Biochemist: The target is an SRPBCC family protein from a Chloroflexota bacterium: MPLIERHIRIEAPIRQVWAVLADVPGQPRWMRDLVRVRLVGDGPLGVGSRAIGDVEMFGFSQSDPIEVIAFEPPYRYAIEHLGAFRGSGEFRLRSVDGEHATHIWWREELRPTAEAVPFAGGLFGLPGLGPLLERLAGLALRWIDPLFQPIFELVFRADLRRLKRLVETGQT

The starting binder is an antibody Fv, numbered sequentially along each chain: VH: EVQLVQSGAEVKKPGSSVKVSCKASGYTFSNYILHWVRQAPGQSLEWIGYIFKVPVITDYNQKFKNRATLTVDNPTNTAYMELSSLRSEDTAFYYCVNWNIRLDYWGQGTLVTVSS VL: DIQLTQSPSTLSASVGDRVTITCRASESINYYGNNYLTWFQQKPGKAPKLLMYAYSNLASGVPSRFSGSGSGTEFTLTISSLQPDDFATYYCQQESGRSVSFGQGTKVEVK

Computed backbone of the complex, before any changes:
């Protein structure tokens, strides 16, 4: 099962970093492949809140429904992925250098289901491969997992760099 | 290619309910947010709500929240919009619609007429 | 709830004319730097069809004579040289966070 773990230091106080990172509808500003986020319902963001993120990657689109499973400002934000990819995502923040900087730990566990197979075909730039992977998905899902990890590691590294730039300069 | 085929026109009395079906055909990937929209004759479009297929997640326009129910039957790949306590103002074409970032797929529309 | 007001409500034009349709929102639809404004085209007796998304991007198969611009509360759809196929009603639509709404429509008809 793919496990992505990334660390970054941002030269800003923890509450400033939290205000950008935990602003779930605002995540498309720094998550490149996240086109939009729809909050479900009207309540404030907290444990049990749901959202649907529209992801576009290599011309292929899908929705990623999530549920918030931890929300501990300004230190911890965690979600569960409910759709074509399952697993959890978690951010942990701590103050460093006398509160002048923030360390972010980001861990994503992303396990594809059969519903992710057409997305994988588009993601690898092989549109004919999608139908083939669909036919094999019920038998070989564990063989598909390693194909996603290097892609997601590159994406998440770039996303954290954009988050850092956004917080530090106001620009992406 | 996704095609959305809706149930046929219905004539209803005030106070009753209507249930419009929307059957998708062709392969559907897991980004299946289905919107329901209506249009009274000669009027603009009005959003009713959406349903996400798996897991089932719904959200509604507040105007319809107490009268509209969106459901899906996954084995038949069919979505349903039920509107209760019908009034003459509910006379409209009802559309199911799947629009992604660059493409849209509309049902053909279902005329619901509410009259005595 | 965000109201969208289109102007004009009806527009008479000839083939070859430059046509501009305005959509004004009652409050900013800038959703964290993104403006999720969509344009639909509808011909009589047919369902609407996606024309533009994210205010300025052409939908698949839409001719390049269509363009969109704007930000915040004011958006425009422009047809650079009107063609016979372009006589239709045009709707703007917004989807900002938690709500969806449509403009009242602009009918483009033969002069």
């Amino acid at each position: 099962m793919p496990l992505i773990e990334r660390h970054i230091r941002i030269e800003a106080p923890i509450r400033q970093v939290w205000a950008v990172l935990a602003d779930v509808p605002g995540q498309p500003r720094w998550m490149r492949d996240l086109v939009r986020v729809r909050l479900v319902g009207d309540g404030p963001l907290g444990v049990g809140s749901r959202a649907i993120g529209d992801v576009e990657m290599f011309g292929f689109s899908q929705s990623d429904p999530i549920e918030v499973i931890a929300f501990e400002p300004p230190y911890r934000y965690a979600i569960e992925h409910l759709g074509a990819f399952r697993g959890s995502g978690e951010f942990r923040l701590r103050s460093v250098d006398g509160e002048h900087a923030t360390h972010i730990w980001w861990r994503e566990e992303l396990r594809p289901t059969a519903e992710a197979v057409p997305f994988a075909g588009g993601l690898f730039g092989l549109p004919g491969l999608g139908p083939l992977l669909e036919r094999l998905a019920g038998l070989a899902l564990r063989w598909i997992d390693p194909l996603f990890q290097p892609i997601f590691e590159l994406v998440f590294r770039a996303d954290l760099r954009r988050l850092k730039r956004l917080v530090e300069t106001g620009q992406t | 290619e996704v095609q959305l085929v809706q149930s046929g026109a219905e004539v209803k009395k005030p106070g009753s309910s209507v249930k419009v079906s929307c059957k998708a055909s062709g392969y559907t990937f897991s980004n299946y947010i289905l919107h329901w929209v209506r249009q009274a004759p000669g009027q603009s479009l009005e959003w009713i709500g959406y349903i996400f297929k798996v897991p089932v997640i719904t959200d509604y326009n507040q105007k319809f929240k107490n009268r509209a129910t969106l459901t899906v039957d996954n084995p038949t790949n069919t979505a349903y919009m039920e509107l209760s306590s019908l009034r003459s103002e509910d006379t409209a074409f009802y559309y199911c619609v799947n629009w992604n970032i660059r493409l849209d797929y509309w049902g053909q529309g279902t005329l619901v007429t509410v009259s005595s | 709830d965000i109201q969208l007001t289109q102007s004009p409500s009806t527009l008479s034009a000839s083939v070859g004319d430059r046509v501009t349709i305005t959509c004004r929102a009652s409050e900013s639809i800038n959703y964290y730097g993104n403006n999720y404004l969509t344009w639909f085209q509808q011909k009589p007796g047919k369902a609407p069809k996606l024309l533009m998304y994210a205010y300025s991007n052409l939908a698949s198969g839409v001719p390049s004579r269509f363009s969109g611009s704007g930000s915040g509360t004011e958006f425009t759809l422009t047809i650079s040289s009107l063609q016979p196929d372009d006589f239709a009603t045009y709707y703007c639509q917004q989807e900002s966070g938690r709500s969806v709404s449509f403009g009242q429509g602009t009918k483009v008809e033969v002069k």

Where do they meet?

Structural biologist: Mainly on the target's strands, around V35 to V40, I52 to E56 and S61 to P65, with helices and loops at the edges. I label binder residues heavy or light; all others are the target's. Every structure and outcome here is computed, with no experiment behind it.

Biochemist: In the first round, would heavy T58→W disrupt binding? The threonine, in CDR-H2, only grazes V40.

Structural biologist: Yes, predicted binding is badly disrupted. Tryptophan also just grazes V40. Heavy I57 gains R50, but heavy F52, heavy I101 and light R98 each lose a contact. Why the penalty is so large is unclear.

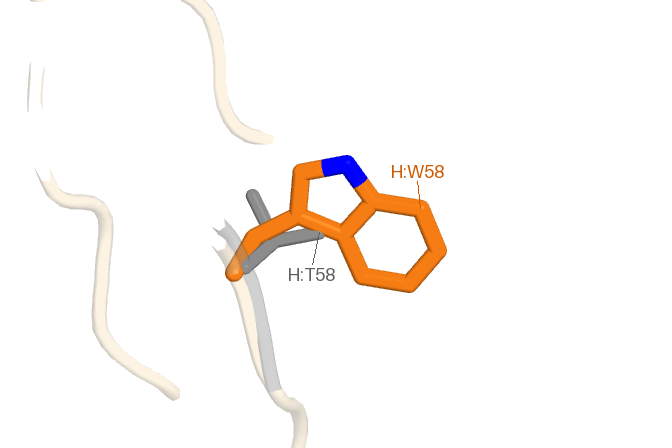
Heavy T58→W, with no target residue near enough to draw; close-ups show old side chains gray, new ones orange and target residues blue. Dashes in these pictures mark polar contacts in a single prediction; the text follows the consensus of the predictions, so the two can differ.

Biochemist: Heavy D59 brushes L39 and G41. Assess whether D59→H damages binding.

Structural biologist: It doesn't; modelled binding is stable. Histidine brushes G41 and D42, probably trading one marginal contact for another. We keep the starting design.

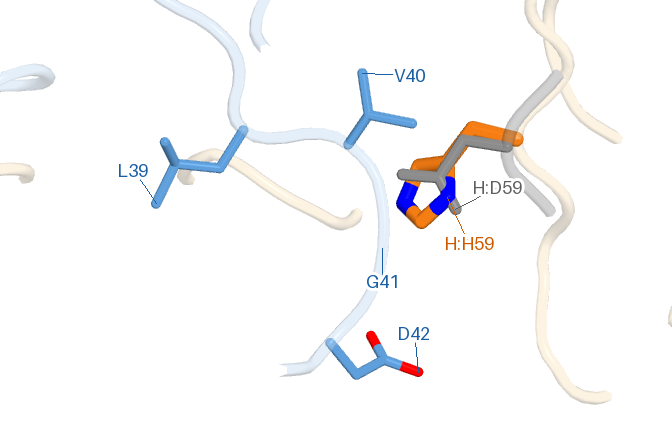
Heavy D59→H beside target L39, V40, G41 and D42.

Biochemist: Heavy V54 lies at the fringe of P65, L82 and G83. Does binding get worse or better with V54→K?

Structural biologist: Better, the prediction says, so this becomes the working design. Lysine hardly touches L82 and G83, while heavy F52 loses I52 and heavy P55 loses P65. These contacts don't explain the gain.

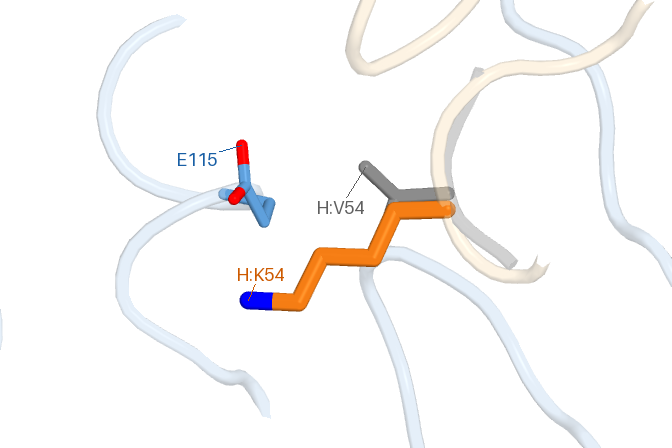
Heavy V54→K with target E115.

Biochemist: Heavy I33, in CDR-H1, rests against R38 and I52. Would you expect I33→V to help engagement?

Structural biologist: Yes, it is predicted to help, and we keep it. Valine holds both contacts with one carbon fewer. Heavy D59 gains a hydrogen bond to the G41 backbone, though heavy N31 leaves Q62. Perhaps the smaller side chain lets the loops settle better.

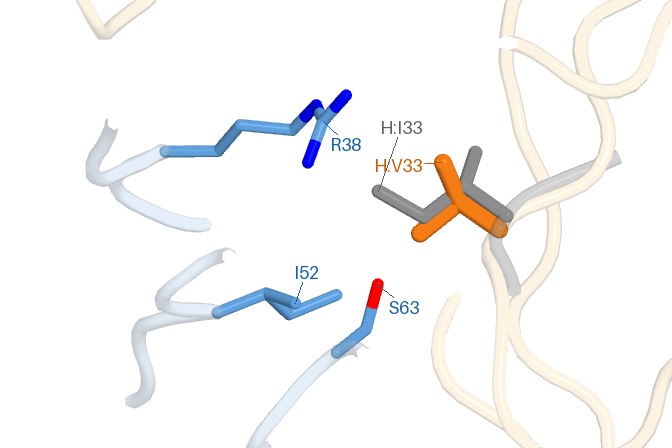
Heavy I33→V among target R38, I52 and S63.

Biochemist: Light Y32, in CDR-L1, lies against D23, G26 and R29, hydrogen-bonding to D23 and, through its backbone, R29. Which way does Y32→L move binding?

Structural biologist: Neither way in the model, so tyrosine stays. Leucine retains only the packing against R29, suggesting those hydrogen bonds contribute little.

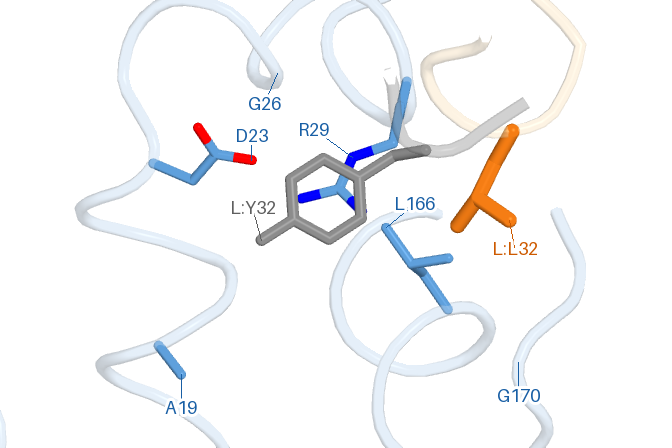
Light Y32→L near target D23, G26 and R29.

Biochemist: Heavy F52 contacts I52, S63 and P65, heavy N100 skims S61, and light G97 shares a backbone hydrogen bond with L39. Do heavy F52→M, heavy N100→Y and light G97→F together reduce affinity?

Structural biologist: No, predicted affinity seems steady, and none is kept. Methionine preserves the packing. Tyrosine reaches D54, S61 and Q62 and bonds to the V55 and Q62 backbones; phenylalanine adds packing on P25 and L39. Heavy S30 loses its bond to E115, however, so gains and losses may cancel.

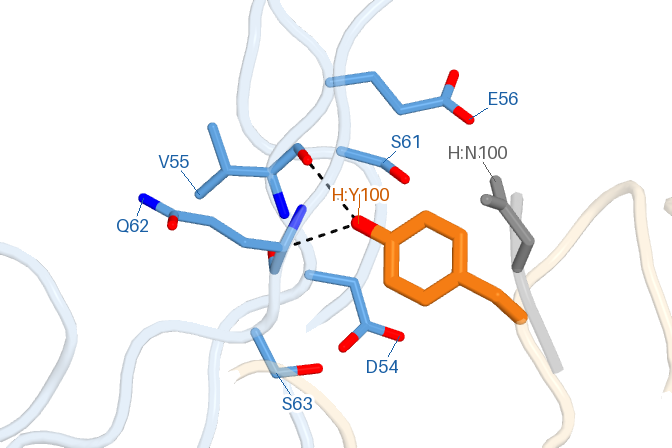
Heavy N100→Y near target D54, V55, S61 and Q62.

Biochemist: Heavy Y32 meets S61 and Q62, light Y36 meets V35 and R36, and light G97 meets L39, with hydrogen bonds to the S61, V35 and L39 backbones. Would heavy Y32→H, light Y36→W and light G97→P disrupt binding?

Structural biologist: No, they enhance predicted binding, and all three join the working design. Histidine keeps its contacts and adds a bond to the S61 side chain. Tryptophan keeps the packing, while light N34 takes over bonding to V35. Proline keeps the L39 bond, nestles against P25 and L39, and may stiffen CDR-L3. No single replacement can take the credit.

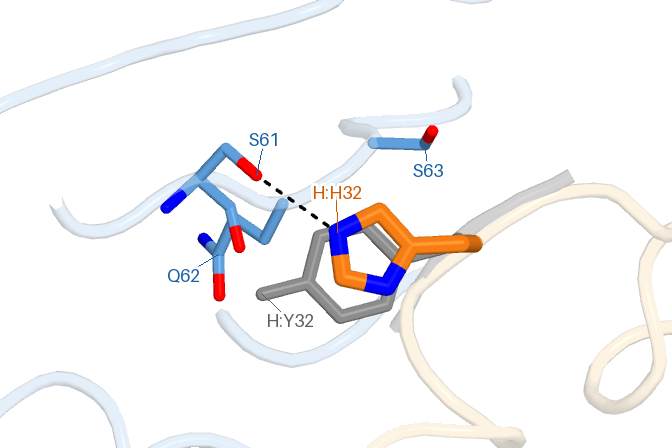
Heavy Y32→H beside target S61, Q62 and S63.

Biochemist: Heavy H32 holds S61 and Q62, heavy Y50 leans on R38 and I52, and heavy P55 on L82. Assess whether H32→T, Y50→F and P55→N together damage binding.

Structural biologist: They do; modelled binding suffers, so we drop them. Threonine and asparagine make no lasting contact, and phenylalanine keeps only I52. Those losses apparently outweigh gains elsewhere, including a salt bridge from heavy K53 to E115.

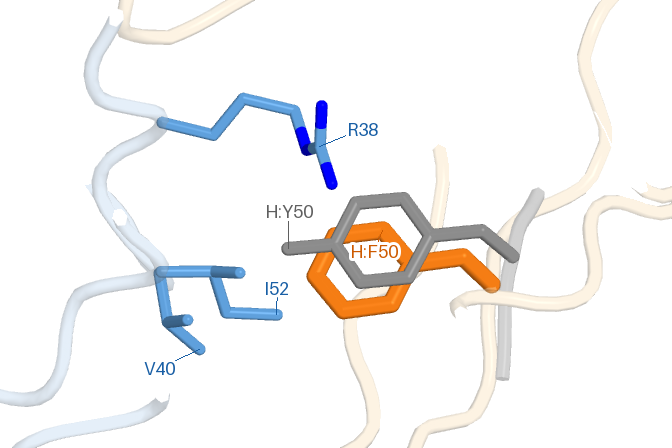
Heavy Y50→F near target R38, V40 and I52.

Biochemist: Heavy I57 sits against V40 and P65. Is binding worse or better with I57→F?

Structural biologist: Most likely neither, by prediction, so isoleucine stays. The ring gives up V40 and spreads over R50, I52, P65 and L82. This largely hydrophobic patch seems to accept either shape.

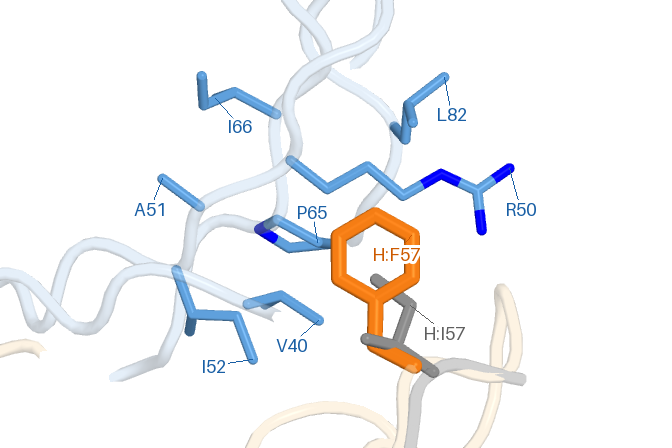
Heavy I57→F among target V40, R50, I52, P65 and L82.

Biochemist: Heavy I101, in CDR-H3, contacts V35 and E56. Would you expect I101→V to help?

Structural biologist: No, predicted engagement seems unaffected, and we leave it out. Valine reaches both residues, so the extra carbon looks dispensable. Light N34 loses its V35 bond without apparent cost.

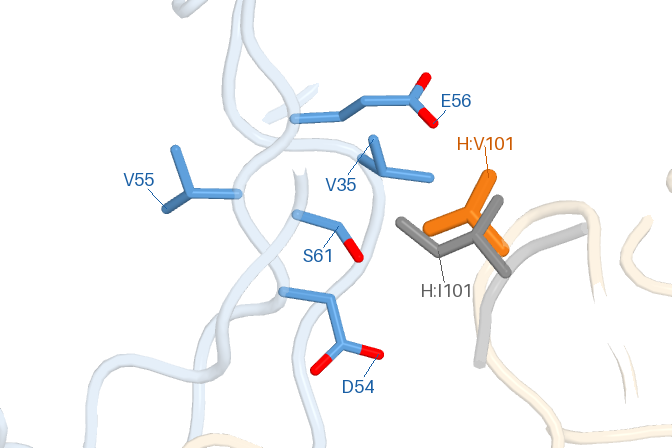
Heavy I101→V near target V35 and E56.

Biochemist: Heavy S30 hydrogen-bonds to E115, heavy V33 rests on R38, and heavy V56 grazes R50. Which way does binding go with S30→N, V33→W and V56→E?

Structural biologist: Downward: computed binding deteriorates, and the set is discarded. Asparagine keeps the E115 bond, glutamate still only grazes R50, and tryptophan adds I52 and a bond to D54. But heavy N31 and H32 lose their bonds to the S63, E115 and S61 backbones. The bulky ring may displace CDR-H1, though it isn't tested alone.

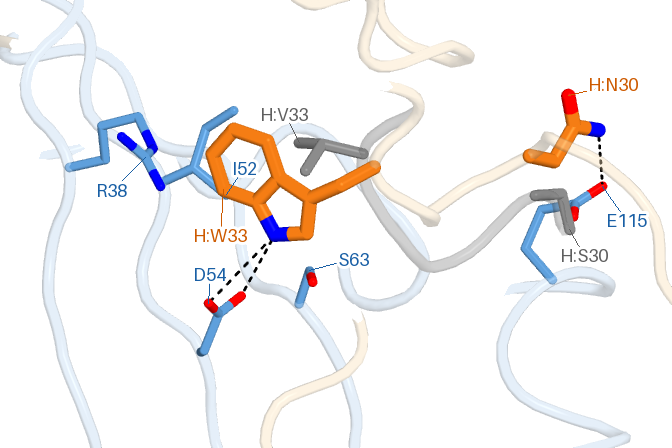
Heavy V33→W and S30→N with target R38, I52, D54 and E115.

Biochemist: Heavy F52 covers S63 and P65, heavy V56 is just within reach of R50, and light Y32 bonds to D23 while touching G26 and R29. Do heavy F52→Y, heavy V56→G and light Y32→F reduce affinity?

Structural biologist: No, predicted affinity holds, and the working design stands. Tyrosine adds G83, glycine has no steady contact, and phenylalanine keeps the packing without the D23 bond, which again looks optional.

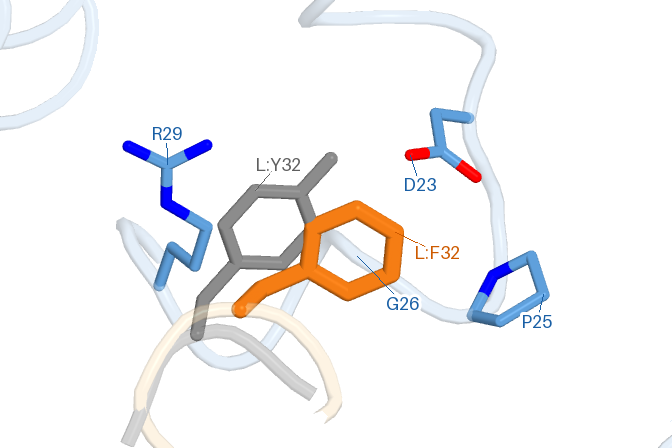
Light Y32→F beside target D23, P25, G26 and R29.

Biochemist: Heavy N31 bonds to the S63 and E115 backbones, heavy R102 forms a salt bridge with E56, and light P97 holds P25 and L39. Would heavy N31→G, heavy R102→D and light P97→G disrupt binding?

Structural biologist: Yes, in the model they do, so none carries forward. Heavy G31 keeps only the S63 bond, aspartate puts negative charge beside E56, and light G97 loses its packing and L39 bond. Heavy H32 also loses contacts. Any of these could contribute.

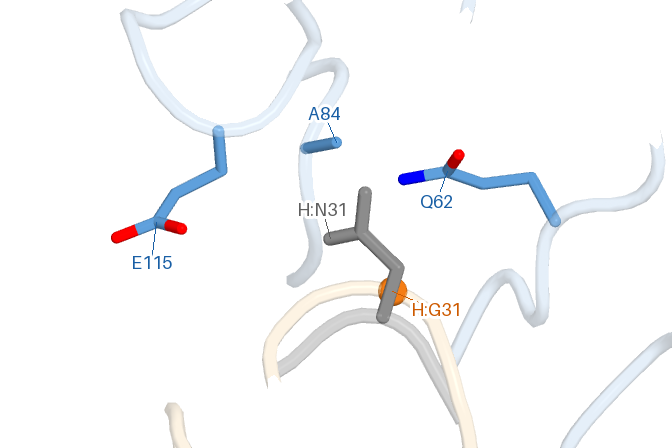
Heavy N31→G near target Q62, A84 and E115.

Biochemist: Heavy T58 still only skims V40. Assess whether T58→R damages binding.

Structural biologist: It doesn't; predicted binding is stable, and threonine stays. Arginine skims V40 too. Length alone therefore seems not to explain the tryptophan result; its rigid bulk might.

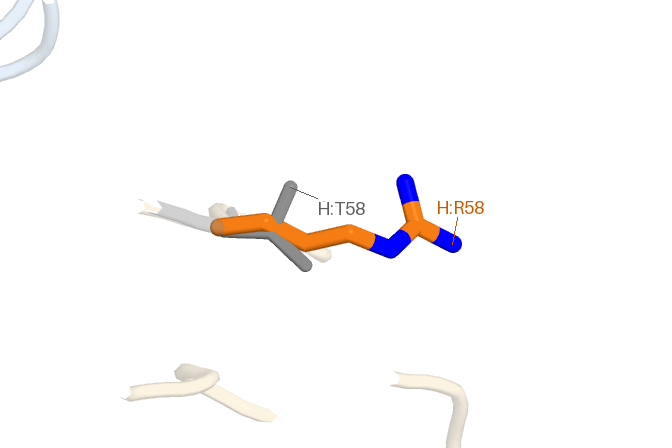
Heavy T58→R, with no target residue near enough to draw.

Biochemist: Light P97 packs against P25 and L39 and bonds to the L39 backbone. Is P97→S worse or better?

Structural biologist: Neither, according to the prediction, so proline stays. Serine preserves all those contacts, suggesting the ring itself is unnecessary.

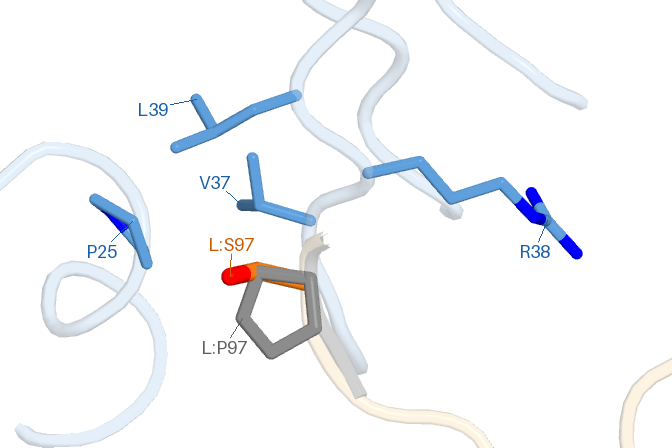
Light P97→S near target P25, R38 and L39.

Biochemist: Heavy F52 lies on S63 and P65, heavy R102 pairs with E56, and light W36 covers V35 and R36. Would you expect heavy F52→Y, heavy R102→D and light W36→R to help?

Structural biologist: No, modelled engagement seems unaffected, and we keep none. Tyrosine retains the packing, but aspartate faces E56 and arginine faces R36, both like-charge pairings. Heavy H35 gains a hydrogen bond to R38, which hardly explains the tolerance. The E56 salt bridge appears not to be essential.

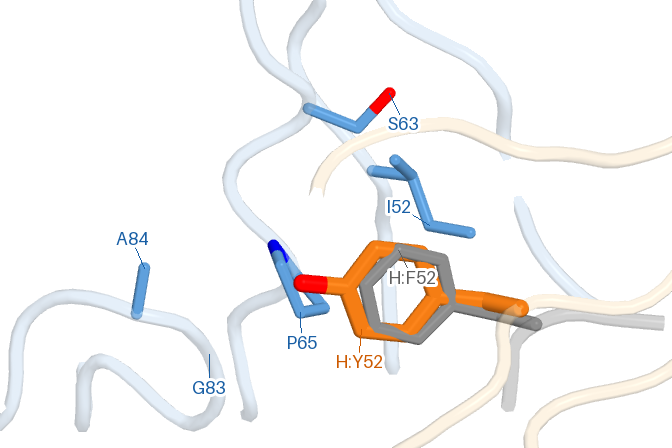
Heavy F52→Y near target I52, S63, P65 and G83.

Biochemist: Light N34 bonds to the V35 backbone, heavy R102 pairs with E56, and light P97 holds P25 and L39. Which way does binding go with heavy R102→D, light N34→R and light P97→G?

Structural biologist: Steeply downward in the prediction, so we discard them. The binder shifts position. Aspartate again faces E56, arginine scarcely reaches V35, and glycine only brushes R38. Heavy Y50 loses R38, and light Y32 loses its D23 bond and R29 packing. Since heavy R102→D is tolerated in another combination, I suspect the light replacements, without proof.

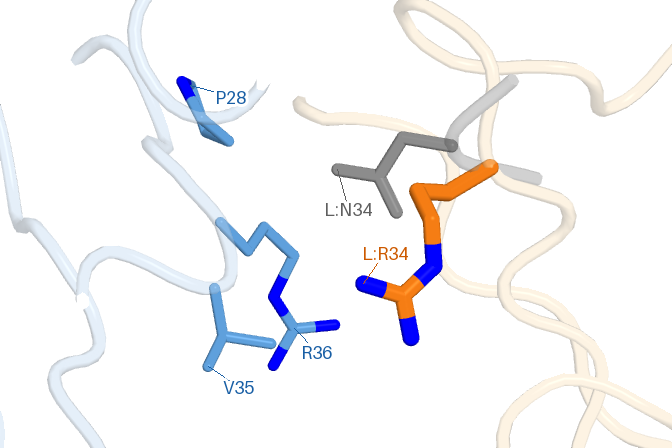
Light N34→R near target P28, V35 and R36.

Biochemist: Which design comes out best overall?

Structural biologist: The working design, carrying heavy Y32→H, I33→V and V54→K with light Y36→W and G97→P. Its interface is confidently modelled, and its predicted binding is far better than at the start: VH: EVQLVQSGAEVKKPGSSVKVSCKASGYTFSNHVLHWVRQAPGQSLEWIGYIFKKPVITDYNQKFKNRATLTVDNPTNTAYMELSSLRSEDTAFYYCVNWNIRLDYWGQGTLVTVSS VL: DIQLTQSPSTLSASVGDRVTITCRASESINYYGNNWLTWFQQKPGKAPKLLMYAYSNLASGVPSRFSGSGSGTEFTLTISSLQPDDFATYYCQQESPRSVSFGQGTKVEVK

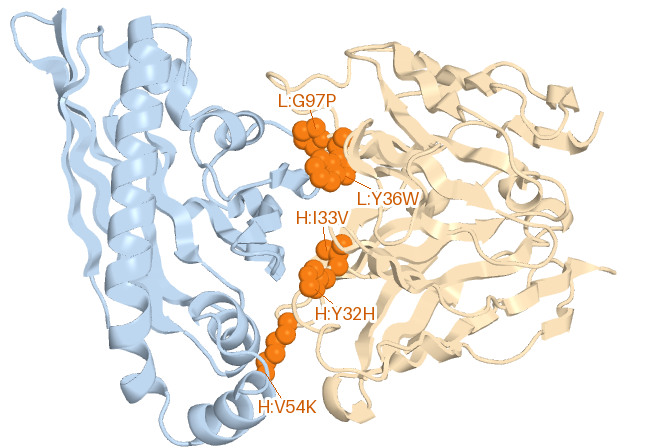
The final complex, target pale blue and binder pale orange, with side chains that differ from the start as orange spheres.

Biochemist: So what does this target want?

Structural biologist: The predictions favor hydrogen bonds to its exposed backbone, supported by moderate packing. Heavy N31 and H32 supply polar groups around S61, S63 and E115, with a small hydrophobic valine at heavy 33 against R38. Heavy Y50, F52, P55 and I57 cover the patch around V40, I52, P65 and L82, where positions 52 and 57 accept other sizeable hydrophobic side chains. Lysine is favored over valine at heavy 54, for unclear reasons, and isoleucine or valine suits heavy 101 against V35.

On the light chain, the favored design has a ring at 36 over V35 and R36, acidic E95 pairing with R36 and R38, proline or serine at 97 against L39, and R98 bonding to the G41 and G43 backbones. The D23 hydrogen bond and E56 salt bridge look negotiable.

The predictions argue against tryptophan at heavy 58, and against combinations that break the CDR-H1 hydrogen bonds or return light 97 to glycine. Extra contacts alone are not reliably rewarded.